# Reshaping a nanobody against a Saliphagus cupin

The target is a cupin domain-containing protein from Saliphagus, possibly just one domain of it: MTDREPVVRRESEVEYEGVDAAAGLRKGVLVDETDGAPTFALRRFTLEAGAEVPKHTNEVEHEQYVLDGEYVVGIEGDEHEVSAGDSLLIPAGAVHWYRNEGDEQGAFLCAVPNGNDEIELVE

The starting binder is a 119-residue nanobody: QVKLEESGGGLVQAGRSLRLSCAASEHLFSLNVMGWFRQAPGKERESVAVITSIGDVASYADSVKGRFTISRDNAKKTLYLQMNSLKPEDTAVYYCAAFPEIMSTDVSWGQGTQVTVSS

Structure prediction before any mutation:
């Protein structure tokens, strides 16, 4: 029960980093397991005008809420134009990608379960 | 310490080929994603090719499509980059990288191997 400490992280305290595999995508971890959140991590991403995120899969589902802008999300061969206020479920194992062909930055929240967004690697 | 070690770089004439190798520890080779990145003098590091642990190629940079091929050998725990039809613009330090998933910012980097393509 002592690990139930509340966290309020101010926007100015969030550290954003560029995603090396996707130029123009930046990632900010809002709250996650290191803050004592046991079930999932909440992240905010920004996707610059002209940026793309290559096709990939994840071991766990991703749930997203579009904060700003308009961009395209490919999921399992279908393209979806999304805009602020839209919600997405990207199922575990689904091939997906992103493309912002507009003039303005896109942004989204992303919730992901803790753990297995990666194959276990430590022996 | 867990490591990635690149080899196979060098000086090569335009139009020729090189094959880069990256030996990885078992721990790093088992991450979901590996890739090759490059950094030319005065430029930012850019993605060249990215492959998943199951061998699906996630991406190639547009400038290398059709010329470069990424592959992995699970038995040898080695990542490869076959670079054909090399151009002077391909001159850079090439880095092997391993990371948990495509949108990770927690990336393990090799030390790099220099590729110089002479005209």
């Amino acid at each position: 029960m002592t690990d139930r400490e509340p966290v309020v992280r101010r926007e100015s305290e969030v550290e954003y980093e560029g995603v090396d595999a996707a130029a123009g995508l930046r990632k900010g971890v809002l709250v996650d397991e290191t803050d004592g959140a046991p079930t999932f991590a909440l992240r905010r991403f920004t996707l610059e005008a002209g940026a793309e995120v290559p096709k990939h899969t994840n071991e766990v589902e991703h749930e997203q809420y579009v904060l700003d802008g308009e961009y395209v999300v490919g999921i399992e061969g279908d393209e979806h134009e999304v805009s602020a206020g839209d919600s997405l479920l990207i199922p575990a194992g689904a091939v997906h990608w992103y493309r912002n062909e507009g003039d303005e930055q896109g942004a989204f929240l992303c919730a992901v379960p803790n753990g297995n967004d990666e194959i276990e690697l430590v022996e | 310490q867990v490591k990635l070690e690149e080899s196979g770089g060098g000086l090569v004439q335009a139009g020729r080929s090189l094959r880069l190798s990256c030996a990885a520890s078992e721990h790093l080779f088992s991450l979901n994603v590996m890739g090759w990145f490059r950094q030319a003098p005065g430029k930012e590091r850019e993605s060249v090719a990215v492959i998943t642990s199951i061998g699906d190629v996630a991406s190639y940079a547009d400038s290398v499509k059709g010329r470069f091929t990424i592959s992995r050998d699970n038995a040898k725990k080695t990542l490869y980059l076959q670079m054909n039809s090399l151009k002077p613009e391909d001159t850079a330090v090439y880095y092997c990288a391993a990371f948990p998933e495509i949108m990770s910012t927690d990336v393990s980097w090799g030390q790099g191997t220099q590729v110089t393509v002479s005209s």

Residues are numbered sequentially along each chain, without an antibody numbering scheme. At the start, the binder's CDR3 reaches hydrophobic L25, F45 and V53 on the target's strands. Around this patch, the binder meets target loops carrying E17 to A21, P54 and H56, and D117 to I119, a surface rich in acidic side chains.

All structures and changes in binding described here come from computation, not from measurement. Each mutant is built on the current lead, initially the starting binder, and compared with it.

## 1. S30->P and L31->F

Neither CDR1 residue has a steady contact with the target. The pair is predicted to destabilize the complex and is dropped. The mutant cannot be placed reliably, so contacts offer no explanation, though proline or the larger ring may disturb the loop.

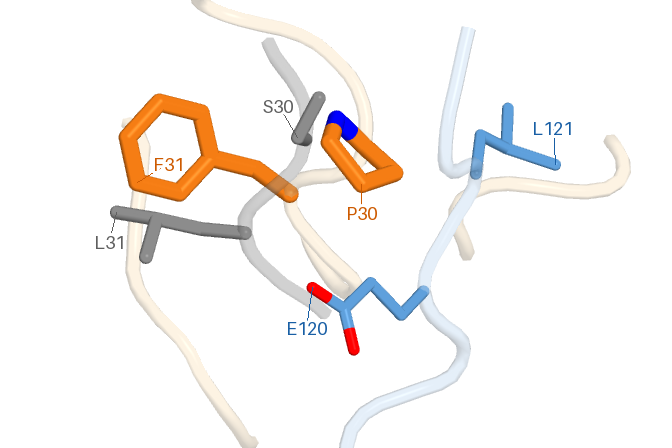
S30->P and L31->F near target E120 and L121, with old side chains gray, new ones orange and target residues blue. Dashes in these pictures mark polar contacts in a single prediction; the discussion ignores those that don't recur across predictions.

## 2. F99->M and E101->G

In CDR3, F99 rests against target A21, while E101 sits near the like charge of target D117. A large stabilization is predicted, and this mutant becomes the current lead.

M99 only grazes A21, and G101 has no steady partner. The pose shifts: binder L31 gains target I119, binder P100 gains target D117 and I119, and binder I102 leaves target P54. A more flexible CDR3 may let the binder settle differently, but neither replacement can be credited alone.

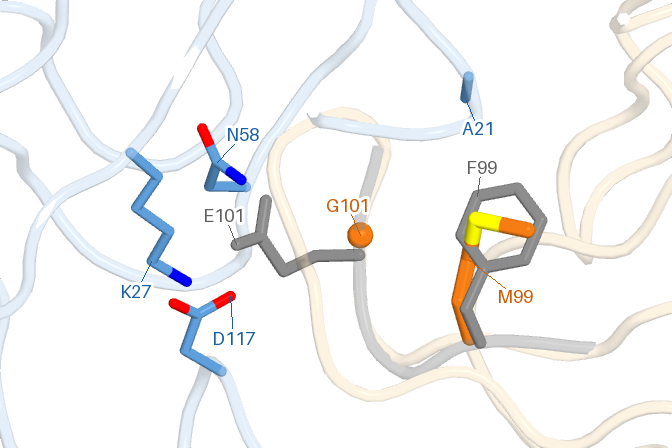
F99->M and E101->G with target A21, K27, N58 and D117.

## 3. G55->R and M99->K

G55 in CDR2 has no steady partner, and M99 brushes target A21. These replacements are predicted to destabilize the complex greatly, so the lead stands. No dependable pose emerges. Both add positive charge, which is evidently not enough to suit this acidic target.

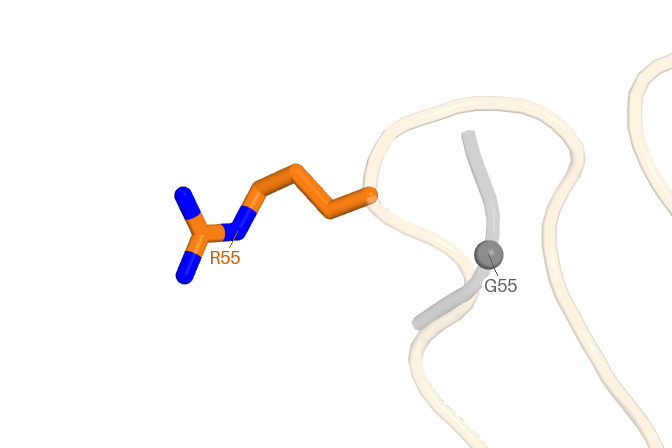
G55->R laid onto the earlier design's pose, with no target residue close enough to draw.

## 4. V50->K and I102->F

V50 in CDR2 lightly touches target A21, and I102 in CDR3 lies against target A21 and H56. The prediction is a much less stable complex, and both are discarded. With the pose uncertain, we can only infer that a charge or a bulky ring fits poorly near A21.

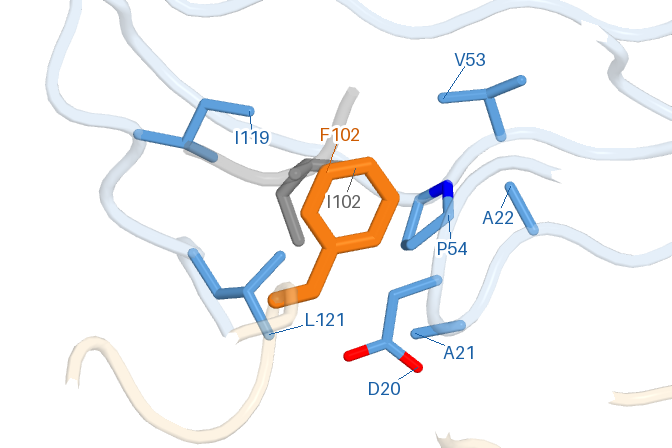
I102->F with target D20 to A22, V53, P54, I119 and L121.

## 5. G55->R

This mutant changes only G55, which lacks a steady target contact. Arginine is predicted to stabilize the complex and is carried forward.

R55 forms a salt bridge with target E76 and a hydrogen bond to the backbone of target G93. Binder N32 and T52 gain hydrogen bonds to target T57, although binder S59 and M103 give up some packing. The long, positive side chain probably reaches partners that glycine cannot. This also points to M99->K as the likely problem in mutant 3.

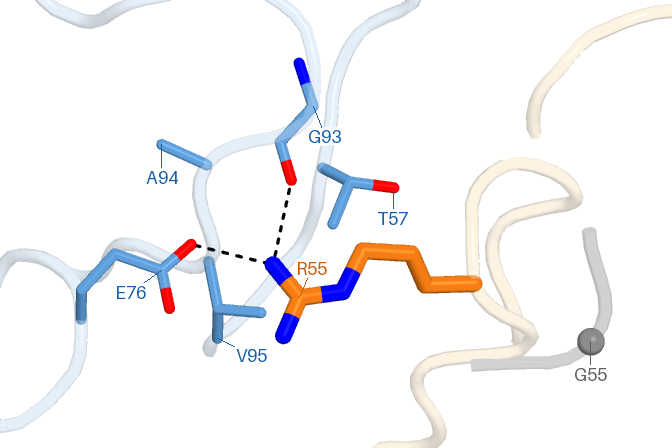
G55->R with target T57, E76 and G93 to V95, the old binder laid onto the new pose.

## 6. G101->E and I102->L

G101 has no steady partner, while I102 contacts target A21, P54 and H56. The complex is predicted to gain stability, making this the current lead.

L102 keeps the same partners. E101 is again near target D117, but now makes a salt bridge with target R43 and a hydrogen bond to target H62. Binder N32 also gains packing with target E59. The pose has moved since glutamate last occupied this position, which plausibly lets favorable partners offset the repulsion. Leucine's share is not isolated.

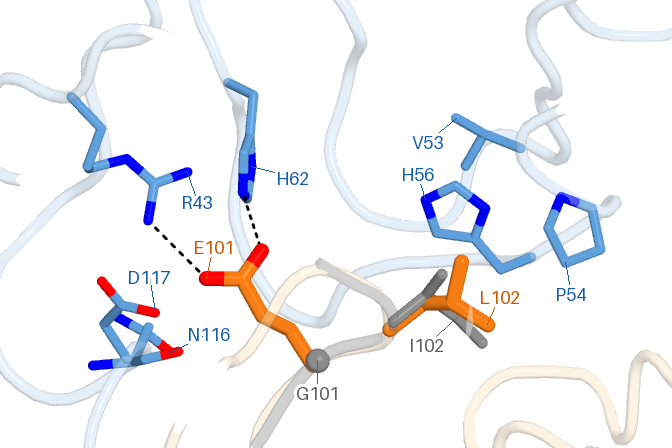
G101->E and I102->L with target R43, V53, P54, H56, H62, N116 and D117.

## 7. R55->F and L102->I

R55 engages target T57, E76 and G93, and L102 sits against target A21, P54 and H56. Together the replacements are predicted to destabilize the complex, and neither is kept.

I102 retains those partners, but F55 merely leans on G93. Binder H27 loses target E120 and V122, while binder E101 gains a salt bridge with target K27. Losing arginine's polar bonds is a likely cost, though the leucine changes too.

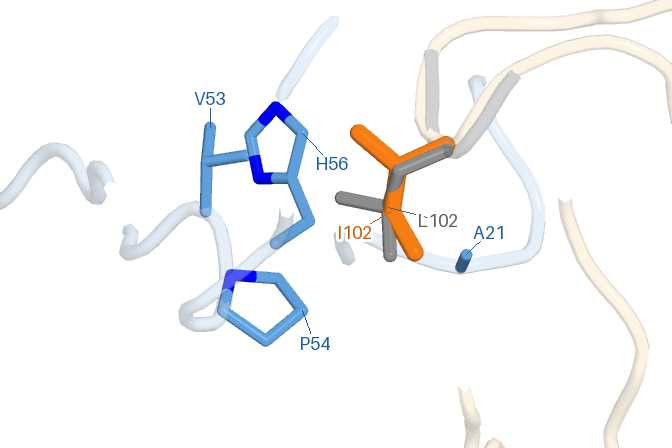
L102->I with target A21, V53, P54 and H56.

## 8. I54->W and S59->Y

In CDR2, I54 lies against target T57 and E59, its backbone hydrogen-bonded to T57. Binder S59 hydrogen-bonds to the backbone of target K55. The predicted destabilization is large, and the lead is unchanged.

W54 keeps the backbone bond but trades target E59 for G93. Y59 exchanges its hydrogen bond for contact with target P54, and binder R55 loses its packing against target T57. The large rings may crowd a loop that relies on close polar contacts.

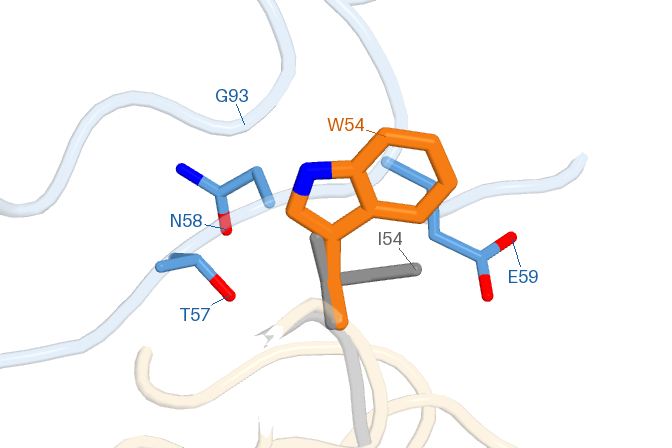
I54->W with target T57, N58, E59 and G93.

## 9. L102->N and M103->L

L102 covers target A21, P54 and H56, while its CDR3 neighbor M103 reaches target L25, F45 and V53. This mutant is predicted to destabilize the complex severely and is set aside. Its pose is unresolved. Asparagine would bring a polar amide to a largely nonpolar surface, and leucine has less reach than methionine, so either could contribute.

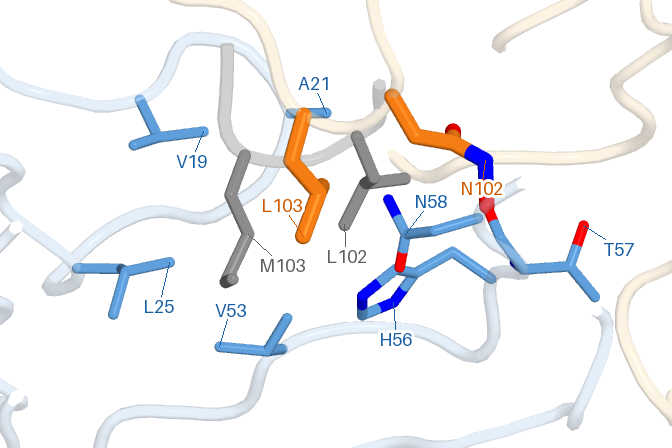
L102->N and M103->L with target V19, A21, L25, V53 and H56 to N58.

## 10. S30->L and S104->P

S30 grazes target E59, and S104 in CDR3 skims target V19, K27 and D117. A steep loss of stability is predicted, so the lead stays. There is no reliable pose to inspect. Proline could distort the backbone beside M103, but leucine's effect cannot be separated from it.

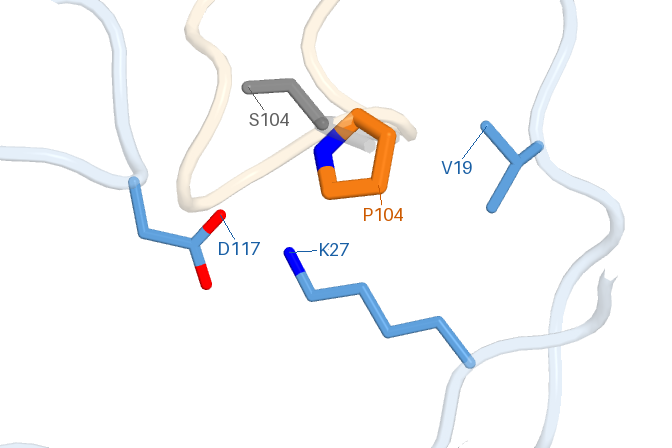
S104->P laid onto the earlier design's pose, with target V19, K27 and D117.

## 11. N32->I

N32 in CDR1 hydrogen-bonds to the backbone of target T57 and rests against target E59. Isoleucine is predicted to destabilize the complex strongly and is not adopted.

I32 contacts target L121 instead, and binder H27 loses target E120 and V122. New contacts from binder E101 and V107 apparently do not compensate. Isoleucine's side chain cannot hydrogen-bond, so the asparagine amide probably helps anchor CDR1.

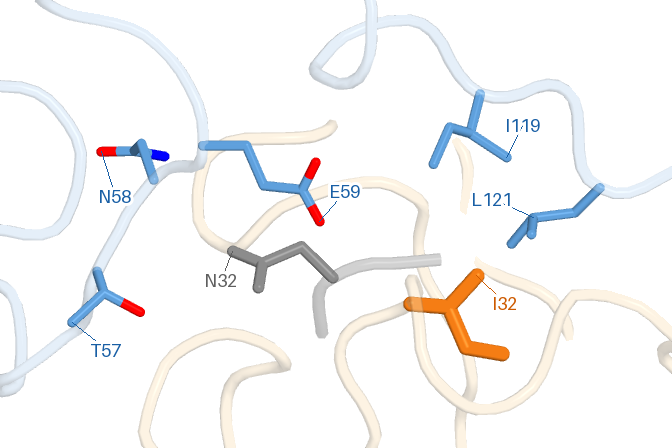
N32->I with target T57 to E59, I119 and L121.

## 12. A98->P and D106->I

In CDR3, A98 just reaches target I119. D106 lies against target E118 and I119 and hydrogen-bonds to the I119 backbone. The mutant's complex is predicted to be far less stable, and the lead is retained. No trustworthy pose results. Proline may strain the base of CDR3, while isoleucine removes a hydrogen-bonding side chain.

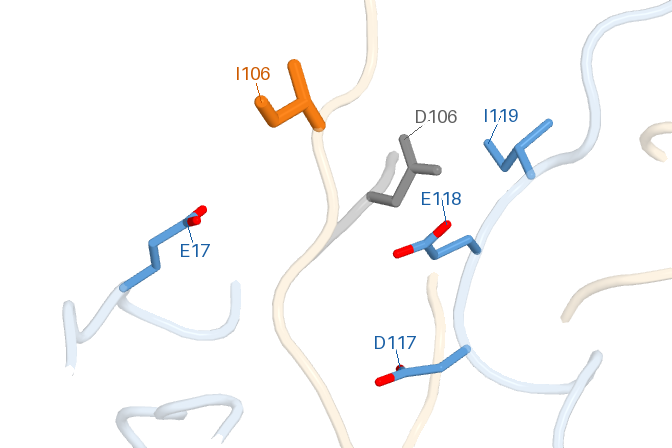
D106->I laid onto the earlier design's pose, with target E17 and D117 to I119.

## 13. S30->R and S59->F

S30 has a glancing contact with target E59, and binder S59 bonds to the backbone of target K55. These changes are predicted to destabilize the complex and are left behind.

R30 gains a backbone-to-backbone hydrogen bond with target I119 and touches target L121. F59 lies against target P54 and K55 without serine's hydrogen bond. As in mutant 8, a ring may be a poor substitute for that bond, though neither mutant tests it alone.

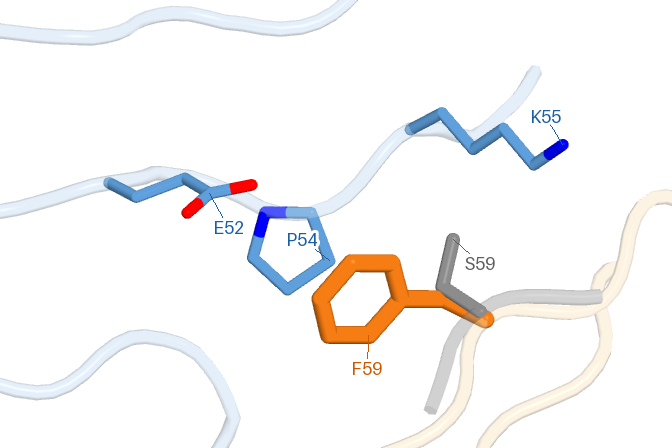
S59->F with target E52, P54 and K55.

## 14. A98->P and M103->L

A98 brushes target I119, and M103 sits in the target's L25, F45 and V53 patch. Predicted stability falls sharply, so neither replacement is kept. The binder again lacks a dependable pose. Each replacement has appeared in another mutant with that result, leaving the cause ambiguous.

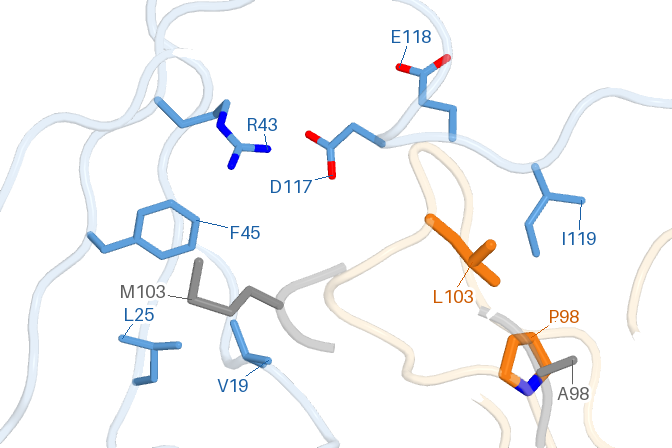
A98->P and M103->L laid onto the earlier design's pose, with target V19, L25, R43, F45 and D117 to I119.

## 15. E101->D and M103->L

E101 bonds with target R43 and H62, and M103 contacts target L25, F45 and V53. The combination is predicted to destabilize the complex, and the lead holds.

D101 loses the salt bridge and only skims target N58, H62 and N116. L103 keeps L25 and F45 and gains a backbone hydrogen bond to target K27, but loses V53. Both side chains may be too short. Since a pose survives with L103, its companion replacements probably contributed to the larger losses in mutants 9 and 14.

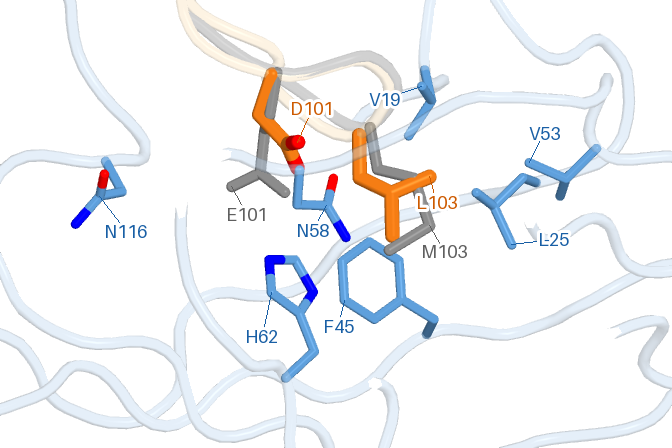
E101->D and M103->L with target V19, L25, F45, V53, N58, H62 and N116.

## 16. E101->N

Here only E101 changes, the partner of target R43 and H62 and neighbor of target D117. Destabilization is predicted, and glutamate stays.

N101 hydrogen-bonds to the backbone of target N116 instead, and binder N32 loses contact with target E59. Repulsion from D117 is gone, but so is the salt bridge. In this pose, glutamate's charge and reach seem worth the nearby like charge.

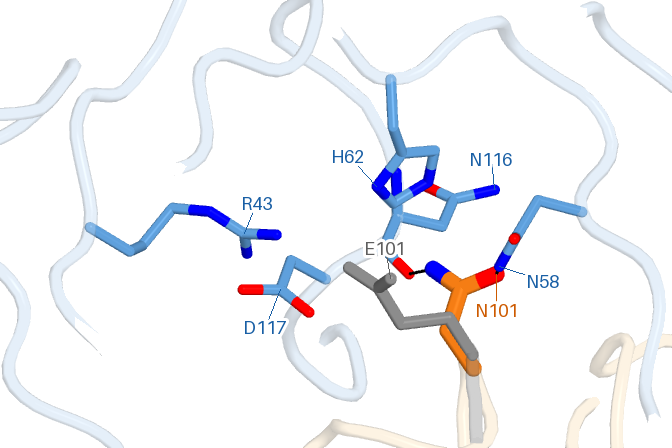
E101->N with target R43, N58, H62, N116 and D117.

## 17. P100->E

P100 in CDR3 lies along target D117, E118 and I119. Predicted stability is essentially unchanged, and the lead keeps its proline.

E100 only grazes target N116, and binder H27 loses target E120 and V122. Meanwhile, binder E101 and M103 gain bonds to target K27, which may balance the losses. H27 loses the same contacts in mutants 7 and 11, so that loss alone is unlikely to explain their outcomes.

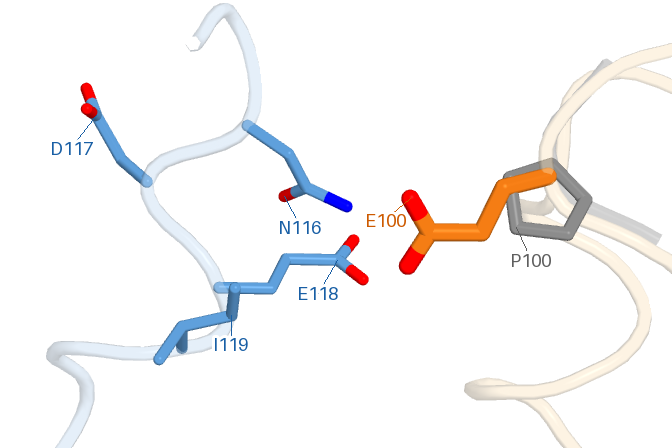
P100->E with target N116 to I119.

## What this target wants from a binder

The best design overall is mutant 6: QVKLEESGGGLVQAGRSLRLSCAASEHLFSLNVMGWFRQAPGKERESVAVITSIRDVASYADSVKGRFTISRDNAKKTLYLQMNSLKPEDTAVYYCAAMPELMSTDVSWGQGTQVTVSS

It carries F99->M, G55->R and I102->L, with E101 restored. Its modelled interface is confident, and the complex is predicted to be much more stable than the starting one.

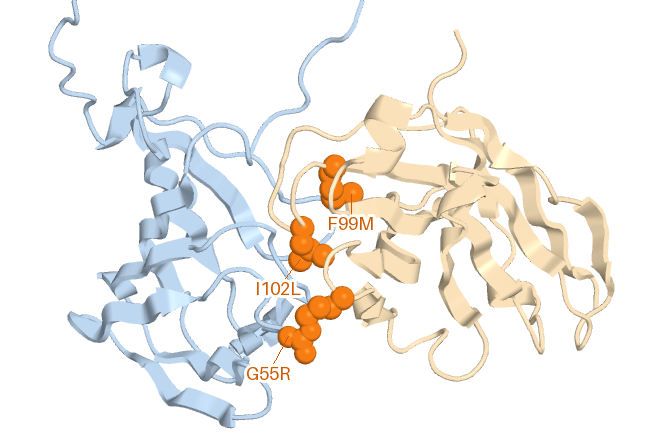
The final complex, with the target pale blue, the binder pale orange and side chains that differ from the start as orange spheres.

The predictions favor a hydrophobic CDR3 core, with an aliphatic residue such as L102 against target A21, P54 and H56, and a long, flexible M103 reaching target L25, F45 and V53. Around it they favor precisely placed polar groups: R55 for target E76 and G93, E101 for target R43 and H62, and N32 for the target T57 backbone. Each of these three has support from a single replacement. Evidence for M99, L102, M103 and the hydrogen-bonding S59 and D106 comes only from paired changes, while position 100 tolerates glutamate.

The predictions disfavor a hydrophobic residue at binder position 32, a shorter side chain at 101 in the final pose and, by inference, lysine at 99. More tentatively, they argue against aromatic rings at 54, 55, 59 or 102, asparagine at 102, lysine at 50, and new prolines at 30, 98 or 104.